The site on this target, the ribonuclease P protein component from Alphaproteobacteria, poses a problem of mixed chemistry. Flexible, positively charged lysines and arginines share the surface with aliphatic side chains, threonines, glutamines and exposed backbone. An antibody Fv has to fit that surface while compensating for the water it strips from polar groups. All the structures here are computed, and every shift in binding is a prediction, not a measurement.

Target: MPGRLPRLTRRGEFLKVAGRGRKAARPGLVLQALPQPAGGLRLGFTATKKIGNAVARNRAKRRLREAARLTLGEAPPAGWDLVLIARDGTGRRPWPALLGDLRGALRQAGVPEGAAEPGLPPGHAPESAREPRP

Starting Fv: VH: QVQLVQSGAEVKKPGASVKVSCKAFGYDFLFPNTHWVRQAPGQGLEWVGWIYPVLGLTRYAQKFQGRVTMTRDTSISTAYMELSRLRSDDTAVYYCARSRLGLPPGTFAYWGQGTMVTVSS VL: DIQMTQSPSSVSASVGDRVTIACQASQSISNELNWYQQRPGKAPQLLIYKASTLASGVPSRFSGSGSGTDFTLTINSLQPEDFATYYCQQSYSISLTFGGGTKLEIK

Computed backbone of the complex, before any changes:
């Protein structure tokens, strides 16, 4: 089963990724990607104020967390700090399109995403590709 | 075919403020940070700071902390730099600069034409 | 802030000469150093990034080397259009800094 991916936790880490990271914008998210050659993969999740209230923002962030787990969790690329930013469209973006947006952003930023079929974990996709519950 | 177009020259008195704009064409304004770099007459380049337009996050050089504010309007693809409590040694050309796709962040492939700000009594 | 020290501050040379410009960082910046050329009255132009990679359209007579704290820009066989001011700049920190510049003048 996919496990938890390590998280960015400090403001200074987010600021460093914002200042030095490569950026890719897609309809369903913005990705920032910073190489960290001695490290593993760490993820940060945040949202723009344009999304709305806390419920909408938390739902959009949960969708990005699950998209990242499905796309990166089986073979996490070492040496990256990634920040995934929910946009005003993240919450209503169709699930296959959101997964495609993440994969496209990873390619644009030069982050490897693993060897499995697009948007699917190795072995089987349908149940694990479903949008996460709240 | 990215182009950065800046606002026109400004003449200010000491103690005033100035706000310079930088409009981006032909490129996704949200993608890279917008940096500001100034150059006093006959002097070298001096980094002022950056703004990341998606989140509005900023970083300023220490000497400008408390006097500079960087903002943006994403609906018109424009970044702004405001410098307050002007003094004569703030007289300079102010450039905006950006990276591009395929280059590392903080690598300035694109530069605005510069905005001359003159501070005199 | 990371201090960037360029030397020399100016150099006189003739067309055809080989010129070397040094840049030193106050701490290791890995290879995250850029070089810019600025002609009088113009905005700077990117020459080299990541210490040694030529930007698109830059002539091969330009080269960069170094890592850590010590970096060099070399111009082989100087041309008339190369008389300009050259700046190094680190992008290792989220607070960027430039070197003081090196003015290259015709002898």
């Amino acid at each position: 089963m996919p496990g938890r991916l390590p998280r960015l936790t400090r403001r200074g880490e987010f600021l460093k990724v914002a200042g030095r990271g490569r950026k890719a914008a897609r309809p369903g998210l913005v990705l920032q990607a910073l190489p960290q050659p001695a490290g593993g993969l760490r993820l940060g999740f945040t949202a723009t104020k344009k999304i709305g209230n806390a419920v909408a923002r938390n739902r959009a962030k949960r969708r990005l967390r699950e998209a990242a787990r499905l796309t990166l969790g089986e073979a996490p690329p070492a040496g990256w700090d990634l920040v995934l930013i929910a946009r005003d469209g993240t919450g209503r973006r169709p699930w296959p399109a959101l997964l495609g947006d993440l994969r496209g952003a990873l390619r644009q930023a030069g982050v490897p995403e693993g060897a499995a079929e697009p948007g699917l974990p190795p072995g089987h996709a349908p149940e694990s590709a479903r949008e996460p519950r709240p | 075919q990215v182009q950065l177009v800046q606002s026109g020259a400004e003449v200010k008195k000491p103690g005033a403020s100035v706000k310079v704009s930088c409009k981006a064409f032909g490129y996704d304004f949200l993608f890279p940070n917008t940096h500001w770099v100034r150059q006093a007459p006959g002097q070298g380049l001096e980094w002022v700071g950056w703004i990341y337009p998606v989140l509005g996050l900023t970083r300023y050089a220490q000497k400008f902390q408390g006097r500079v504010t960087m903002t943006r309007d994403t609906s018109i693809s424009t970044a702004y730099m405001e410098l307050s409590r002007l003094r004569s040694d703030d007289t300079a050309v102010y450039y905006c600069a950006r990276s591009r796709l395929g280059l590392p962040p903080g690598t300035f492939a694109y530069w605005g034409q510069g905005t001359m700000v003159t501070v005199s009594s | 802030d990371i201090q960037m020290t360029q030397s020399p501050s100016s150099v006189s040379a003739s067309v055809g000469d080989r010129v070397t410009i040094a840049c030193q960082a106050s701490q290791s910046i890995s290879n995250e150093l850029n070089w810019y050329q600025q002609r009088p009255g113009k905005a700077p132009q990117l020459l080299i990034y990541k210490a040694s990679t030529l930007a698109s359209g830059v002539p091969s007579r330009f080269s960069g080397s170094g890592s850590g704290t010590d970096f060099t820009l070399t111009i082989n066989s100087l041309q008339p259009e190369d008389f300009a001011t050259y700046y190094c700049q680190q992008s290792y920190s989220i607070s960027l800094t430039f070197g003081g510049g090196t003015k290259l003048e015709i002898k």

Numbering runs sequentially along each chain, without an antibody scheme. Binder residues carry VH or VL, and all others belong to the target.

In the starting model, VH Y52, VH V54 and VH L55 of CDR-H2 gather around target I85 on a strand. VH N33 and VH W50 meet the helix bearing A18, while VL contacts that helix around K16 and R20. Each design makes one mutation in the running best, initially the starting Fv, and is compared with it.

With VH L55H, computed binding goes down sharply. The leucine rests against target T46 and I85, whereas the histidine variant cannot be placed reliably on the target. A flat, polar imidazole is probably a poor substitute for an aliphatic side chain beside I85. The starting Fv remains the running best.

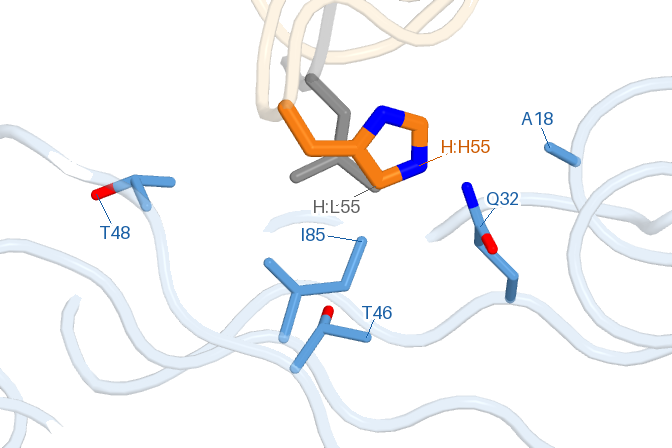
VH L55H near target T46, T48 and I85, with the old side chain gray, the new one orange and target residues blue. Here and below, any dashes link polar atoms that lie close in one sampled model; some don't hold up in repeat predictions, and the text doesn't count them.

VL I94D is predicted to improve binding. The isoleucine lies against target L15, K16, G19 and R20, while the aspartate only grazes K16 and R20. Both of those are positively charged, so attraction to the carboxylate plausibly outweighs the lost packing. This design becomes the running best, and VL D94 is carried forward.

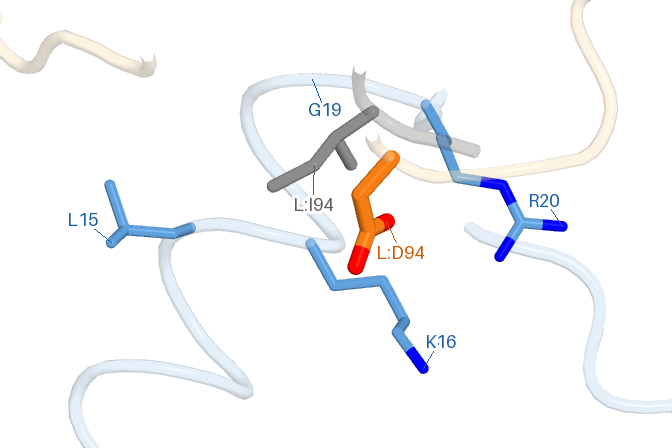
VL I94D beside target L15, K16, G19 and R20.

VH N33Q causes a large drop in computed binding. The asparagine, in CDR-H1, hydrogen-bonds to the backbone of target A18, and with glutamine no dependable bound arrangement emerges. The amide is retained but sits a methylene farther out. Backbone atoms have little freedom to follow a displaced partner, so the extra reach may spoil the bond.

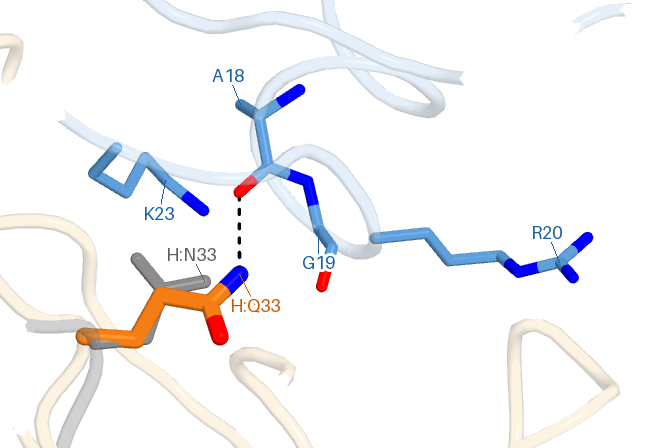
VH N33Q with target A18, G19, R20 and K23.

VH V54N is predicted to impair binding severely. Valine makes nonpolar contact with target I85, but the position of the mutated Fv is uncertain. Because asparagine is similar in size, the likely cost is polarity: its amide would give up water to face a hydrocarbon that offers no hydrogen bond.

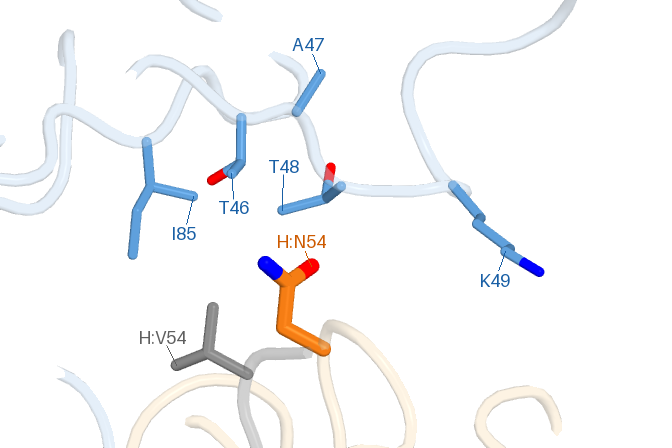
VH V54N among target T46, A47, T48 and I85.

VH L101N leaves computed binding about level. In the running best, this CDR-H3 leucine only brushes target K23 and Q108, and asparagine keeps a faint contact with Q108. Such a peripheral side chain apparently has little to lose by turning polar. The leucine stays.

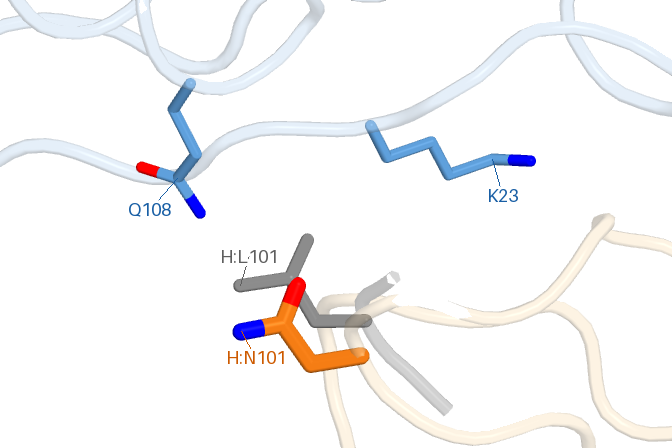
VH L101N alongside target K23 and Q108.

For VH N33F, computed binding falls far below the running best. Phenylalanine has no side-chain group to replace the hydrogen bond to the target A18 backbone, and the variant yields no trustworthy complex. Its ring may also be too bulky to sit so close to the helix.

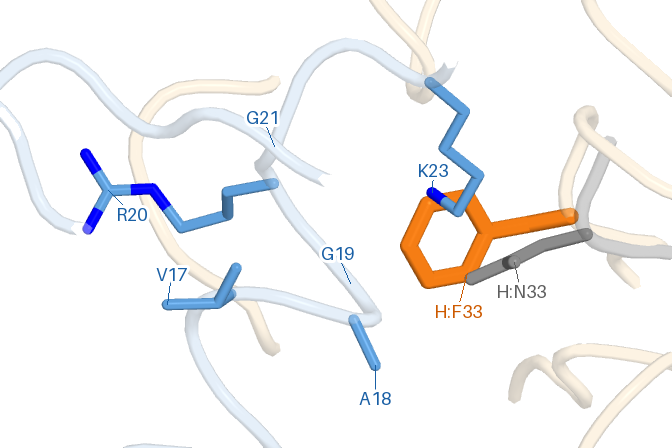
VH N33F laid onto the earlier design's pose, near target V17, A18, G19 and K23.

Computed binding goes up with VH Y52F. The ring sits against target K23, Q32 and I85 both before and after, so the contacts do not explain the gain. One possibility is that the tyrosine hydroxyl is partly buried without a good partner, a cost that phenylalanine avoids. VH F52 joins VL D94 in the running best.

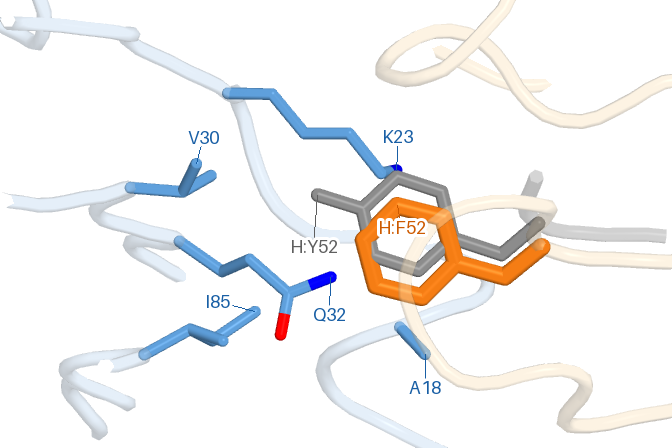
VH Y52F with target K23, V30, Q32 and I85.

VL Y92F makes no appreciable difference to predicted binding. Either residue hydrogen-bonds to target R20 through its own backbone, which is probably why the hydroxyl is dispensable here. The running best keeps its tyrosine.

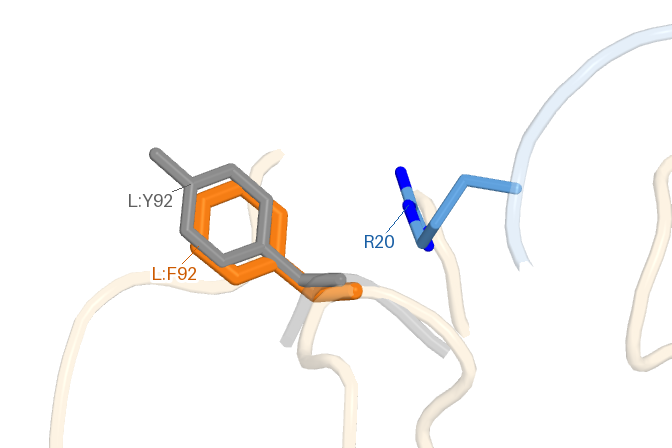
VL Y92F next to target R20.

VH F52I sends computed binding steeply down. Phenylalanine spans target K23, Q32 and I85, while the isoleucine variant has no well-defined placement. Isoleucine is also hydrophobic, which suggests that nonpolar character alone is insufficient and that the reach and flat face of the ring matter.

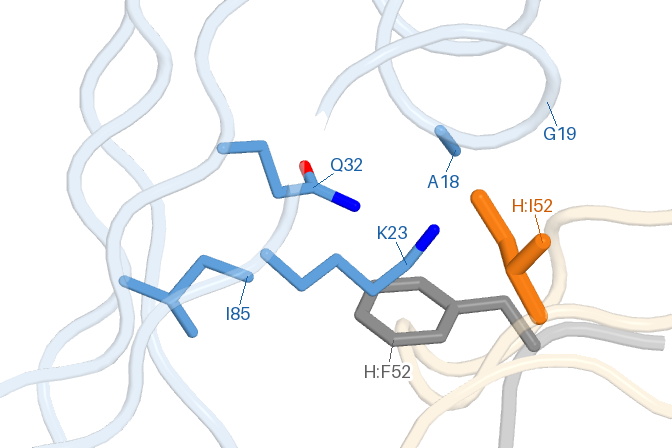
VH F52I superimposed on the earlier design's pose, with target K23, Q32 and I85.

VH F52Q is predicted to impair binding greatly. Glutamine forms a hydrogen bond to target Q32 but gives up the ring's packing against K23, Q32 and I85. VH F31 also changes partners, leaving target V30 and R87 for K23 and A24. The new polar bond appears to be poor compensation for the aromatic surface, and VH F52 is retained.

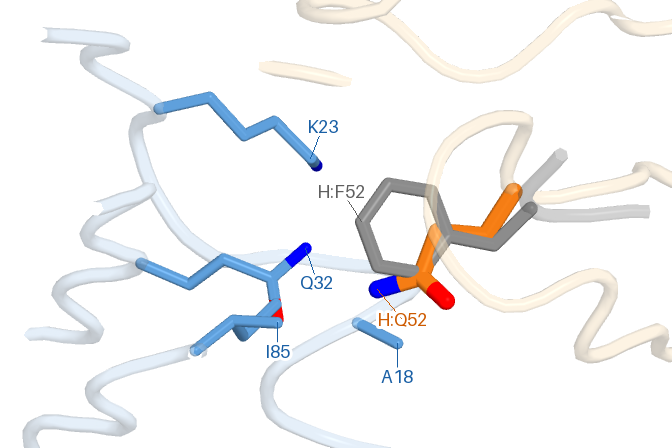
VH F52Q amid target A18, K23, Q32 and I85.

With VL D94E, computed binding holds roughly steady. Where aspartate lightly touches target K16 and R20, the longer glutamate settles against K16, and VL E32 gains a salt bridge to R20. These added contacts bring no clear benefit, suggesting that negative charge matters more here than exact length. Aspartate remains in the running best.

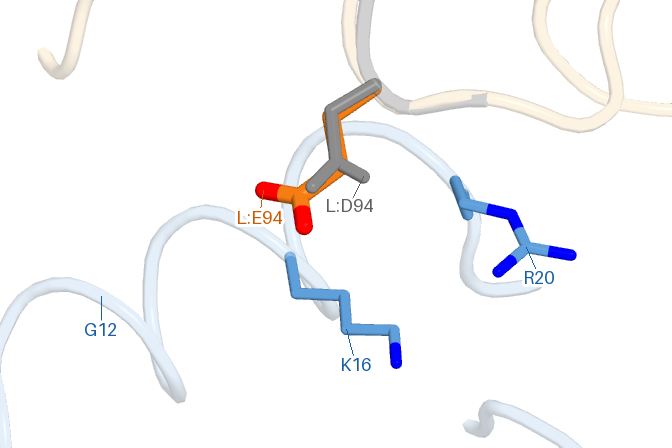
VL D94E near target G12, K16 and R20.

VH V54L is predicted to improve binding greatly. Valine packs only against target I85, whereas leucine also reaches V30 and T48. Elsewhere, VH P105 loses its contact with target G21. The longer side chain seems to fill space over the strands that valine leaves open, without the polarity that asparagine brings. VH L54 is carried forward with VH F52 and VL D94.

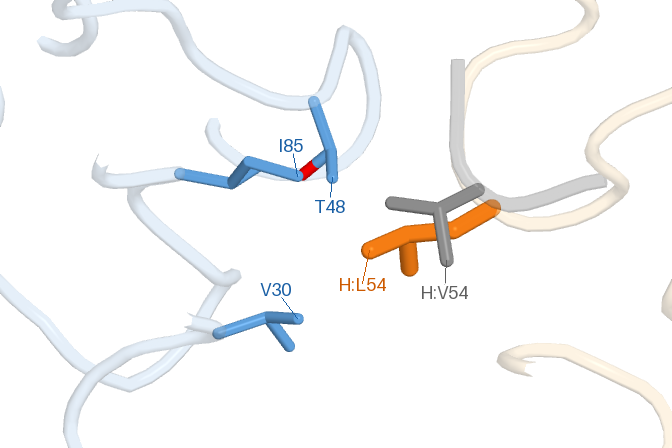
VH V54L with target V30, T48 and I85.

Computed binding goes down heavily with VH N33D. In the running best, the asparagine hydrogen-bonds to target K23 as well as the A18 backbone, but the aspartate variant gives no reliable model of the complex. An acid might seem suited to a nearby lysine. However, aspartate lacks the amide NH2 that can donate to a backbone carbonyl, and its charge is costly to bury. Either effect could account for the loss.

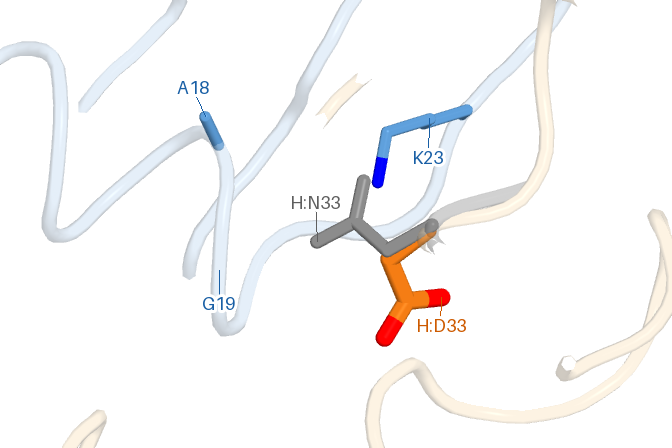
VH N33D beside target A18, G19 and K23.

VH F31L leaves predicted binding essentially unchanged. Phenylalanine covers target A25 and V30, and leucine keeps both while also touching K23. An aliphatic side chain apparently serves this patch about as well as a ring. The mutation is not carried forward.

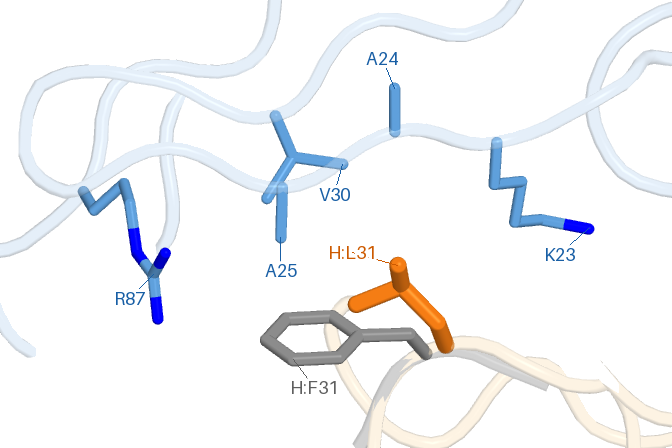
VH F31L among target K23, A25, V30 and R87.

The best design overall combines VH Y52F/V54L with VL I94D. Its computed binding is far above that of the starting Fv, and its interface is modelled with confidence.

Final Fv: VH: QVQLVQSGAEVKKPGASVKVSCKAFGYDFLFPNTHWVRQAPGQGLEWVGWIFPLLGLTRYAQKFQGRVTMTRDTSISTAYMELSRLRSDDTAVYYCARSRLGLPPGTFAYWGQGTMVTVSS VL: DIQMTQSPSSVSASVGDRVTIACQASQSISNELNWYQQRPGKAPQLLIYKASTLASGVPSRFSGSGSGTDFTLTINSLQPEDFATYYCQQSYSDSLTFGGGTKLEIK

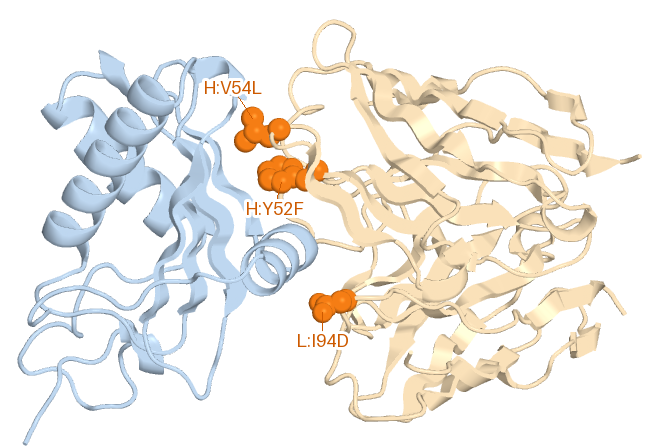
The whole final complex, with the target pale blue, the binder pale orange and the side chains that differ from the start as orange spheres.

The predictions favor a binder that covers target I85 and its neighbors with closely fitted nonpolar side chains. That means phenylalanine at VH 52 against K23, Q32 and I85, leucine at VH 54 reaching V30 and T48, and leucine at VH 55 against T48 and I85. Along the helix, they favor asparagine at VH 33, whose short, neutral amide bonds to the A18 backbone and K23. They also favor an acid at VL 94, where aspartate forms a salt bridge with target K16 in the final model and glutamate fares similarly in the design that tests it.

VH W50 and VH L57 add packing on the helix, and VH P105 rests on target R20, although their importance is untested. There is some latitude at VH 31, VH 101 and VL 92, which tolerate leucine, asparagine and phenylalanine respectively. The changes to avoid, by these predictions, are polar replacements at VH 52, VH 54 or VH 55, loss of the ring at VH 52, and a longer, bulkier or acidic residue at VH 33, even with a target lysine close by.